The starting design was a 94-residue helical minibinder modelled against a YlxR domain-containing protein from Nautiliaceae. All structures and binding outcomes described here were computed, not measured.

Target sequence: MENEHKPIRMCVVCRKRLFQKELYRLQCKNRKLSPFDGFGRSFYVCDNCKNEKKFINYISKICKITKEKAKEEIVHFPFSILN

Starting design: QLEELLENINEILRYALNMMFDFDIDLEEIEGLSEEDRKIIEFVIDIFSEVIASEEESEEVLDKTFDKISKEFPEVDSKELKKALKEVFEEIFQ

Predicted structure:
Amino acid sequence: MENEHKPIRMCVVCRKRLFQKELYRLQCKNRKLSPFDGFGRSFYVCDNCKNEKKFINYISKICKITKEKAKEEIVHFPFSILN
Amino acid sequence: QLEELLENINEILRYALNMMFDFDIDLEEIEGLSEEDRKIIEFVIDIFSEVIASEEESEEVLDKTFDKISKEFPEVDSKELKKALKEVFEEIFQ
């Protein structure tokens, strides 16, 4: 009987190691914050950290956009879809 | 273990990158790493996380990361470290 593997990932802000399903899995596509579409490099953020300034800074650098644009991307992102 | 860091800086940085992004992080599956190597990787992860999420501009991230690692591990060759960091950040910031 095999054990089901439960991936553990790290929130990019607080560095807590949580089960993948307890995190929002995201990526940058065309300089926009988007849900992971199955291809490319993704990253994770927990619910507590998604509204922190550090996350804005992270998105600004990873997606190569301004902090103002990153804040807009986060504010308008439908996190409820990923649960 | 410091000699491994000097010889394997790119591998250490890639471990840190992979643990931050999109790789399965099962501590039980990282059995080949010594406690010293694991602490070095964790230190590098702390630096990456700090600098990427900081107020620093993107242009400053590489230099800031280089300064922090060089200060902690002054025995690491500066040219090799900067080359390795450039390759890692180019992969991250495609």
């Amino acid at each position: 009987m095999e054990n089901e593997h439960k991936p553990i990932r790290m929130c990019v802000v607080c560095r807590k190691r949580l089960f993948q399903k307890e995190l929002y899995r995201l990526q940058c596509k065309n300089r926009k914050l988007s849900p992971f579409d199955g291809f490319g490099r993704s990253f994770y953020v927990c619910d507590n950290c998604k509204n922190e300034k550090k996350f804005i800074n992270y998105i600004s650098k990873i997606c190569k956009i301004t902090k103002e644009k990153a804040k807009e991307e986060i504010v308008h992102f439908p996190f409820s879809i990923l649960n | 273990q410091l000699e491994e860091l000097l010889e394997n800086i790119n591998e250490i940085l890639r471990y840190a990158l992979n643990m931050m992004f999109d790789f399965d992080i099962d501590l039980e599956e990282i059995e080949g790493l010594s406690e010293e190597d694991r602490k070095i990787i964790e230190f590098v992860i702390d630096i990456f996380s700090e600098v990427i999420a900081s107020e620093e501009e993107s242009e400053e991230v590489l230099d800031k990361t280089f300064d922090k690692i060089s200060k902690e591990f002054p025995e690491v060759d500066s040219k090799e470290l900067k080359k390795a960091l450039k390759e890692v950040f180019e992969e991250i910031f495609q």

The binder lay across a surface rich in arginine and lysine. Its F21, at the end of helix 1, rested against target R41 and F43, while D22 and D24 in the following loop paired with target R25 and R9. Helix 2 ran past target M10, R15 and Y58 into a loop that hydrogen-bonded to target N57 and K61, and from which binder E55 formed salt bridges with target K53 and K67. This design was the first template, the best design so far on which each mutant was built.

The A53T mutant was predicted to bind better and became the template. Threonine retained alanine's packing against target K54 and its backbone hydrogen bond with target N57, and also reached target Y58. This added packing probably outweighed the loss of contact between binder I52 and target I62.

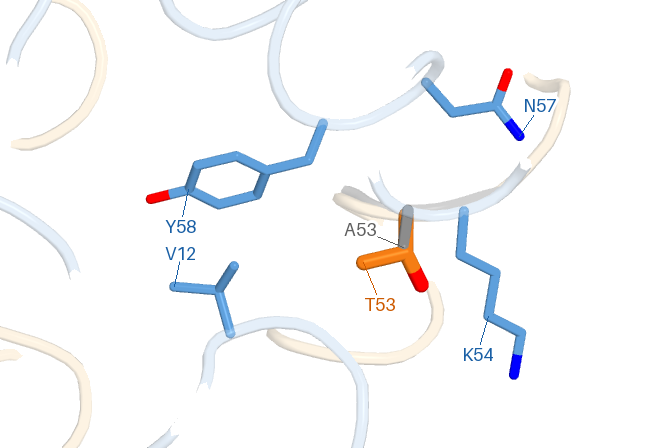
A53T, with the old side chain in gray, the new one in orange, and target V12, K54, N57 and Y58 in blue. Only one of the repeated predictions is pictured each time, with dashes for its possible hydrogen bonds; only those that persist from model to model count as bonds in the text.

With D46E, predicted affinity was essentially unchanged, and the change was not kept. The aspartate in helix 2 had formed a salt bridge with target R15, which the longer glutamate only grazed, suggesting that the pairing contributed little.

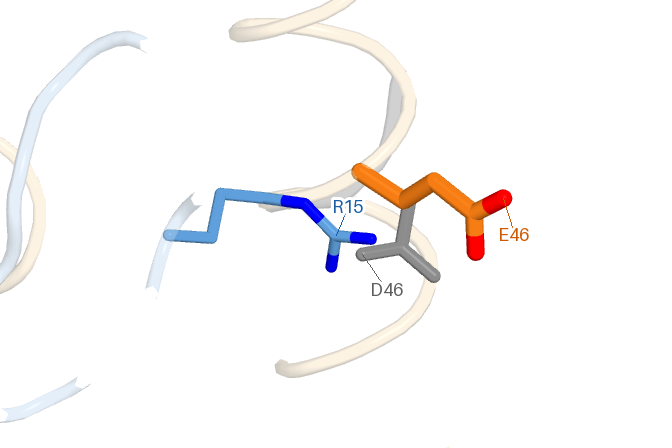
D46E beside target R15.

E55L was expected to reduce affinity greatly. The glutamate had paired with target K53 and K67, which leucine cannot do, and the mutant could not be placed reliably on the target. The carboxylate may therefore have anchored this loop.

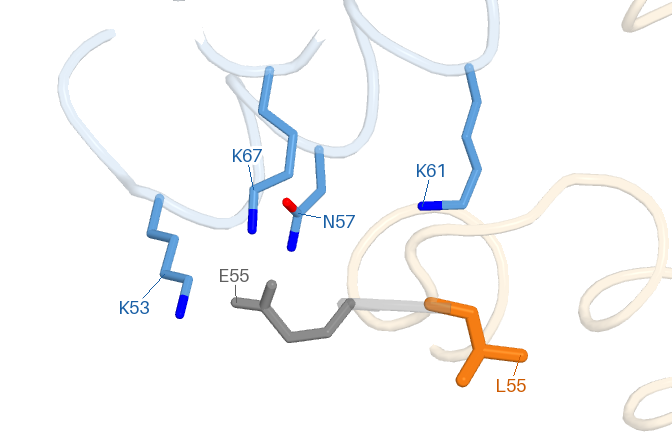
E55L with target K53, N57, K61 and K67.

The double mutant D22Q/I92L was predicted to bind about as well as the template, which was retained. Glutamine gave up the salt bridge with target R25 and the hydrogen bonds with target S42, lying instead against target R9 and Y44. Binder L92 and I52 gained packing on target I62, so gains and losses may have cancelled.

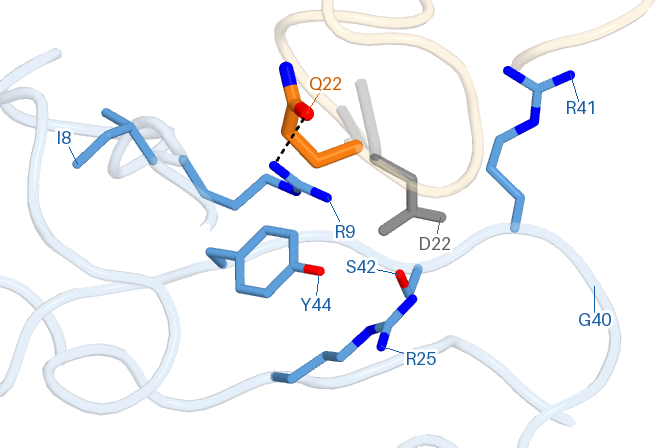
D22Q among target R9, R25, S42 and Y44.

For F21S/E55T, the modelled interface deteriorated severely, leaving no dependable pose. The changes removed both the ring that lay on target R41 and F43 and the charge facing target K53 and K67. Their effects could not be separated, although E55L suggested that the latter loss might suffice.

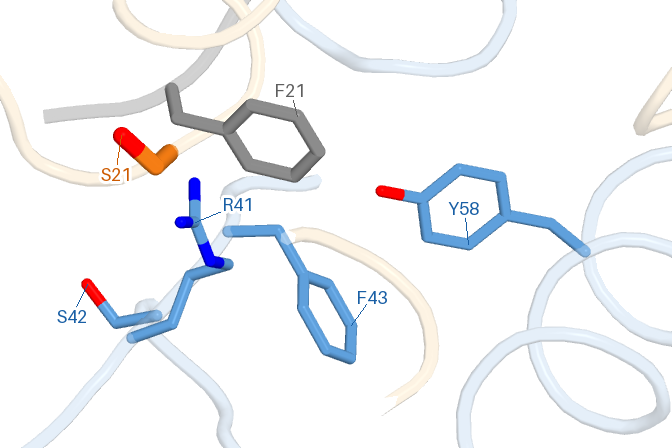
F21S with target R41, S42, F43 and Y58.

D24Y had no appreciable effect on predicted affinity and was set aside. Tyrosine stayed against target R9 and exchanged a hydrogen bond with target H5 for packing on target I8, apparently an even trade.

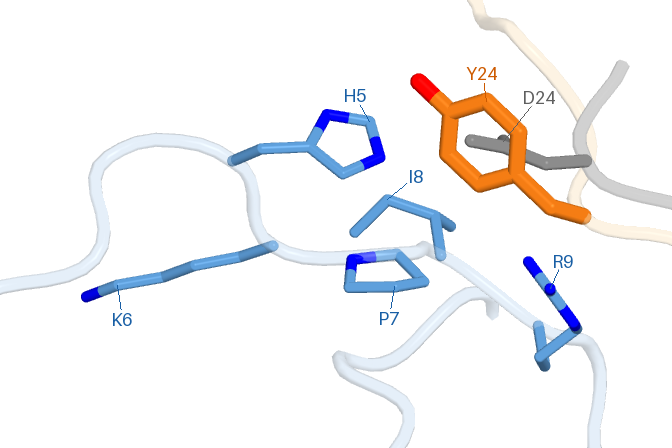
D24Y near target H5, I8 and R9.

With E56A, predicted affinity increased, and the change was carried forward. Both residues made the same backbone hydrogen bond with target K61, so the contacts did not explain the gain. One possibility is that alanine relieved repulsion within the binder's very acidic loop.

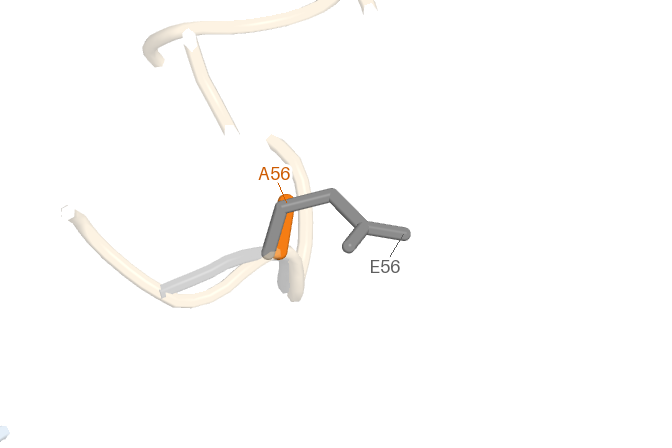
E56A, with no target residue close enough to be drawn.

E57I, at the adjacent position, was predicted to bind far worse. The glutamate had only brushed target K61 and K67, yet the mutant had no reliable placement. Such marginal contacts could hardly account for this, and an effect on loop shape or longer-range attraction to the lysines remained conjecture.

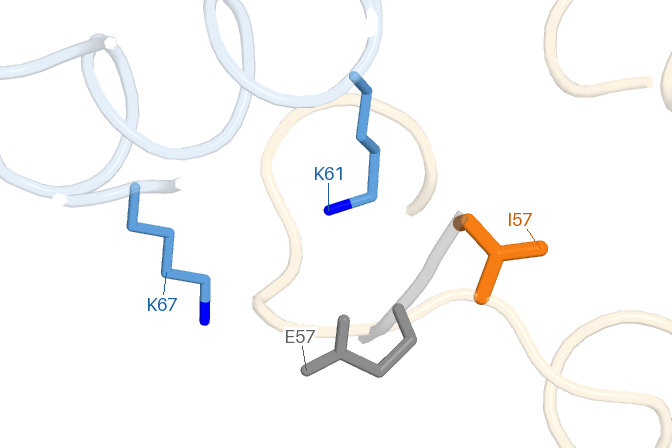
E57I with target K61 and K67.

Q1H/D22G left predicted affinity much as it was and was not adopted. Neither residue at position 1 held a steady contact with the target. Glycine lost the salt bridge that D22 made with target R41 in this template, but a hydrogen bond between its backbone and that of target S42, with new packing of binder F23 on target R41, may have compensated.

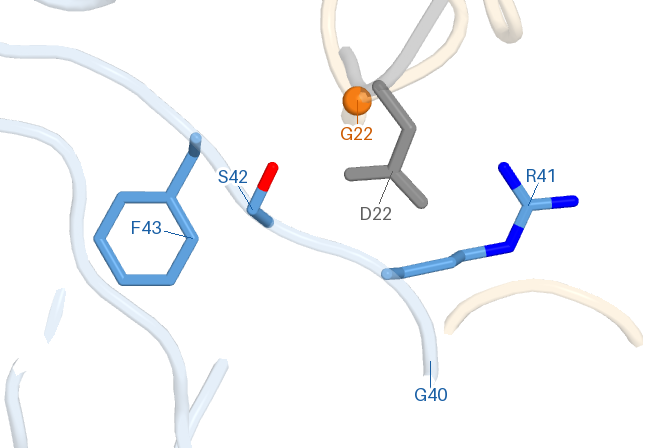
D22G beside target G40, R41, S42 and F43.

Predicted affinity decreased with F23Y/E55R. Tyrosine gained packing and a backbone hydrogen bond with target R9, while binder D24 lost its packing there. Arginine kept the backbone hydrogen bond with target K67 but forfeited the salt bridges with target K53 and K67. Charge reversal was a plausible cause, although the penalty was milder than for E55L, so charge alone did not explain this position.

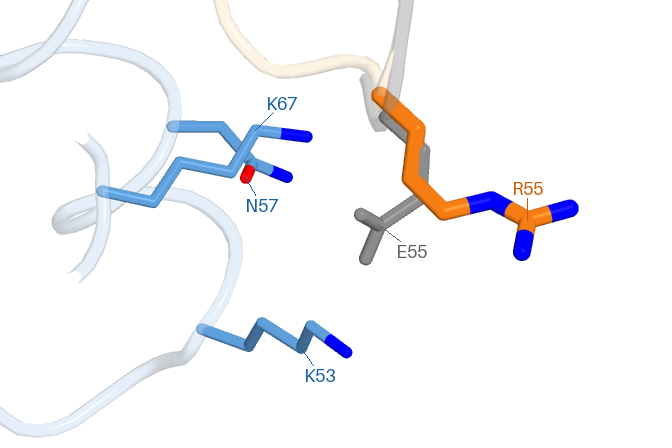
E55R with target K53, N57 and K67.

F21W/S54L was expected to reduce affinity sharply, and its binding mode was uncertain. In the template, F21 lay against target Y58 and S54 made backbone hydrogen bonds with target N57 and K61. The larger indole may have been crowded, or leucine may have distorted the loop, but neither change was tested alone.

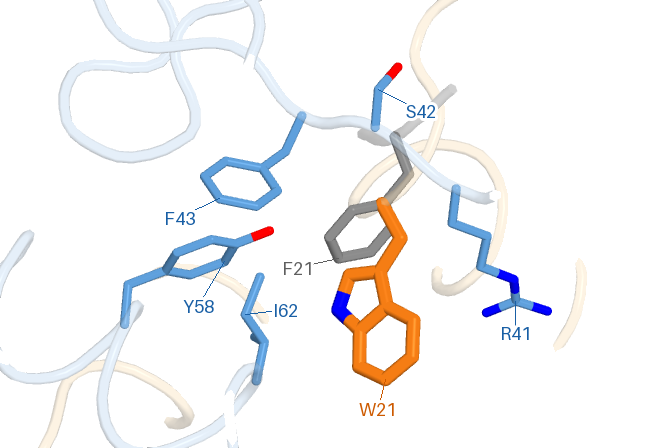
F21W among target R41, F43, Y58 and I62.

With S49L/I52L, the modelled interface improved, and both changes entered the template. Serine 49 had touched target R15, whereas leucine also reached target V12. Binder L52 preserved isoleucine's packing on target Y58 and backbone hydrogen bond with target K61. The wider hydrophobic contact at position 49 offered an explanation, though the changes were not separated, and the gain came despite binder R14 approaching the like-charged target R41.

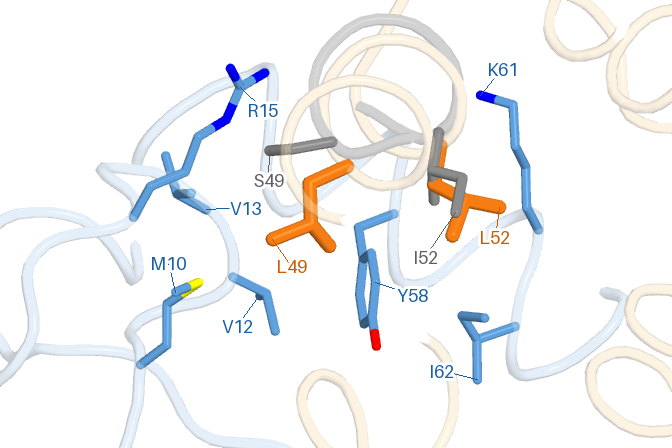
S49L/I52L with target V12, R15, Y58, K61 and I62.

F21Y was predicted to bind much like the new template and was not kept. Tyrosine remained on target R41 and touched target S42, but lost phenylalanine's packing on target I62 and its backbone hydrogen bond with target F43. New hydrogen bonds from binder D22 and D24 to target Y44 and H5 may have offset this.

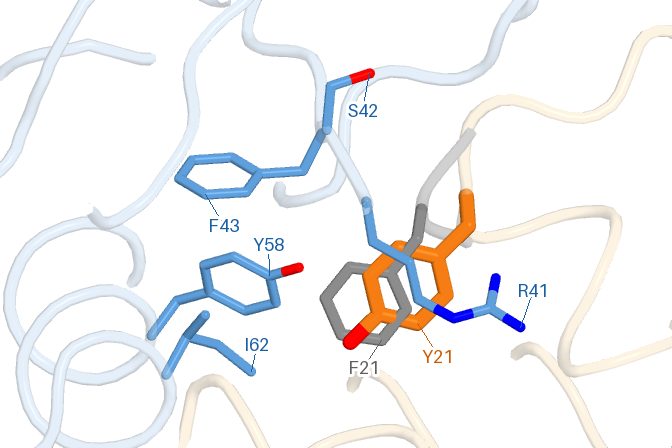
F21Y with target R41, S42, F43 and I62.

L27F brought no clear change in predicted affinity, so the template stood. Leucine had made no persistent contact from this loop position, whereas phenylalanine reached target M10 and R17. Additional packing was evidently no guarantee of a gain.

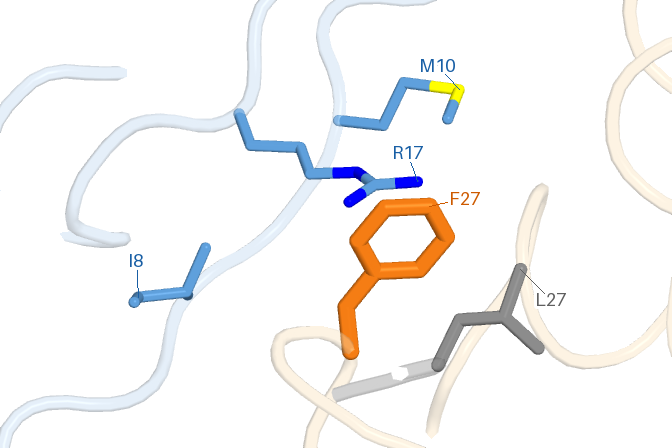
L27F near target I8, M10 and R17, with the old binder laid onto the new pose.

For F21Y/D26S, the modelled interface neither improved nor deteriorated, and the pair was dropped. Of phenylalanine's contacts, tyrosine kept only that with target R41, and position 26 engaged the target neither before nor after. This agreed with the tolerance of F21Y alone.

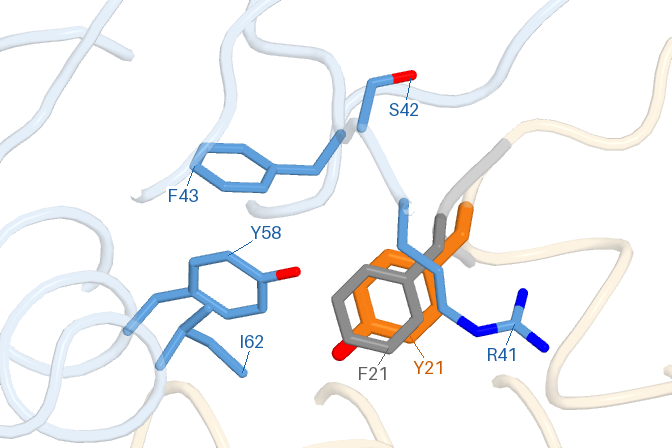
F21Y among target R41, S42, F43, Y58 and I62.

E55D was expected to leave affinity about the same and was not adopted. Aspartate reproduced the salt bridges with target K53 and K67 and the hydrogen bonds with target N57 and K67. Set beside the leucine, threonine and arginine mutants, this suggested that the carboxylate mattered more than side-chain length.

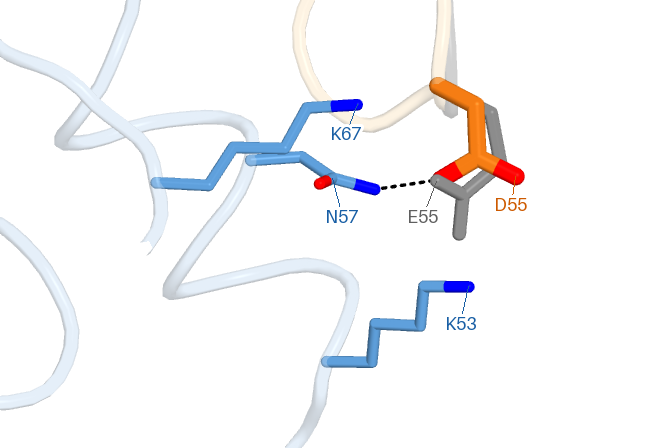
E55D with target K53, N57 and K67.

Predicted affinity held steady with D26S/A56V, leaving the template in place. Position 26 again made no stable contact, and valine kept alanine's backbone hydrogen bond with target K61. Either small, uncharged residue seemed acceptable at a position that engaged the target through its backbone.

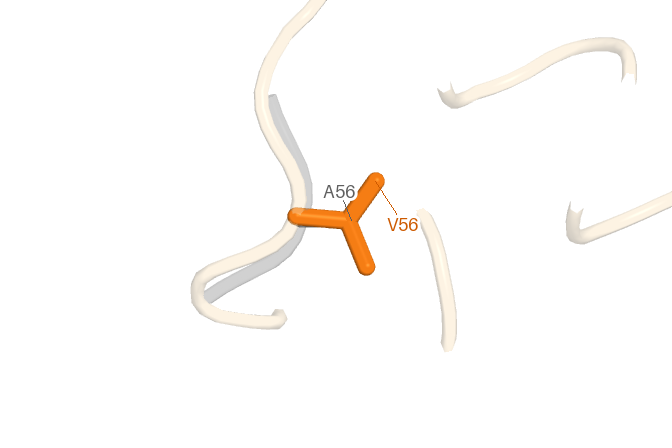
A56V, with no target residue near enough to be shown.

The L17V mutant was predicted to bind about equally well and was not carried forward. The shorter valine in helix 1 largely withdrew from target R41, implying that leucine's packing there was dispensable.

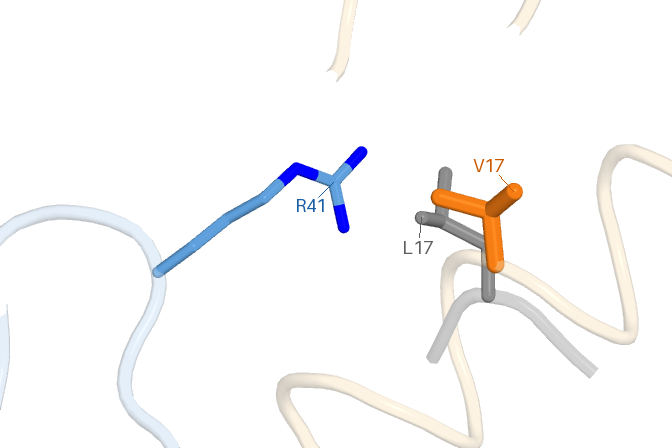
L17V beside target R41.

With L17Q/L52N, predicted affinity decreased steeply. Glutamine scarcely reached target R41, a loss that had been tolerated in L17V. Asparagine still lay against target Y58, but its backbone hydrogen bond moved from target K61 to Y58, and binder E55 lost its backbone hydrogen bond with target K67. A polar residue at this hydrophobic site may have displaced the adjoining loop, although a contribution from L17Q could not be excluded.

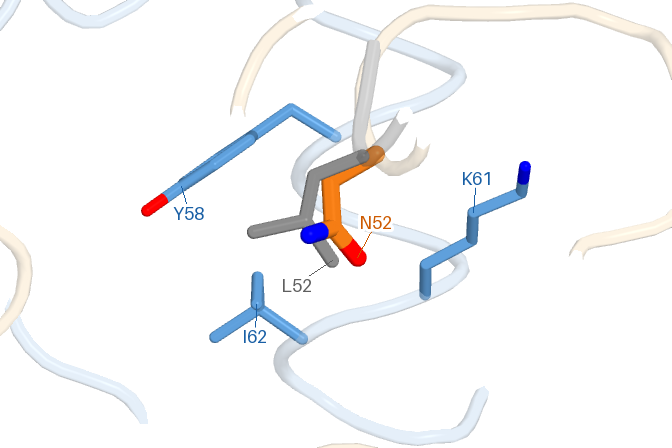
L52N with target Y58, K61 and I62.

The best design overall was S49L/I52L/A53T/E56A, which had a confidently modelled interface and was predicted to bind far better than the starting design.

Final design: QLEELLENINEILRYALNMMFDFDIDLEEIEGLSEEDRKIIEFVIDIFLEVLTSEAESEEVLDKTFDKISKEFPEVDSKELKKALKEVFEEIFQ

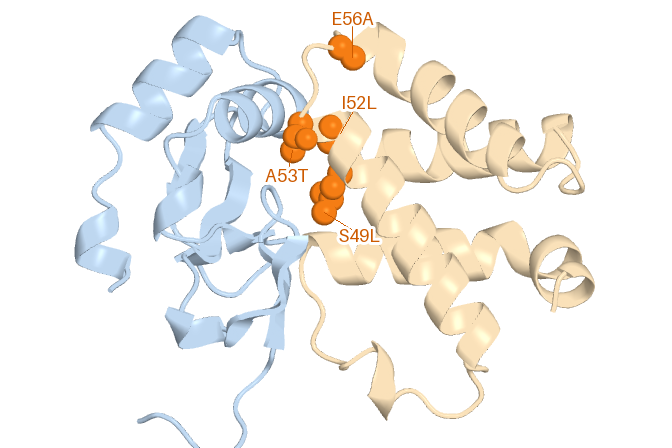
The final complex, with the target in pale blue, the binder in pale orange and the side chains that differ from the start as orange spheres.

Taken together, the predictions favored an interface carried by the end of binder helix 2 and the loop after it. In the helix, they favored leucines at positions 49 and 52, introduced together against target V12, R15 and Y58, and threonine at 53 against target K54 and Y58. In the loop, they favored a carboxylate at 55 for target K53 and K67, a small uncharged residue at 56, the original glutamate at 57, and preserved backbone hydrogen bonds with target N57 and K61. Phenylalanine or tyrosine suited binder position 21 beside target R41, while the changes tried at 22, 24, 26, 27 and 46 made little difference. The predictions argued against replacing the acids at 55 or 57 with large hydrophobic residues and, less certainly because the evidence came from double mutants, against threonine or arginine at 55, asparagine at 52, leucine at 54, and serine or tryptophan at 21.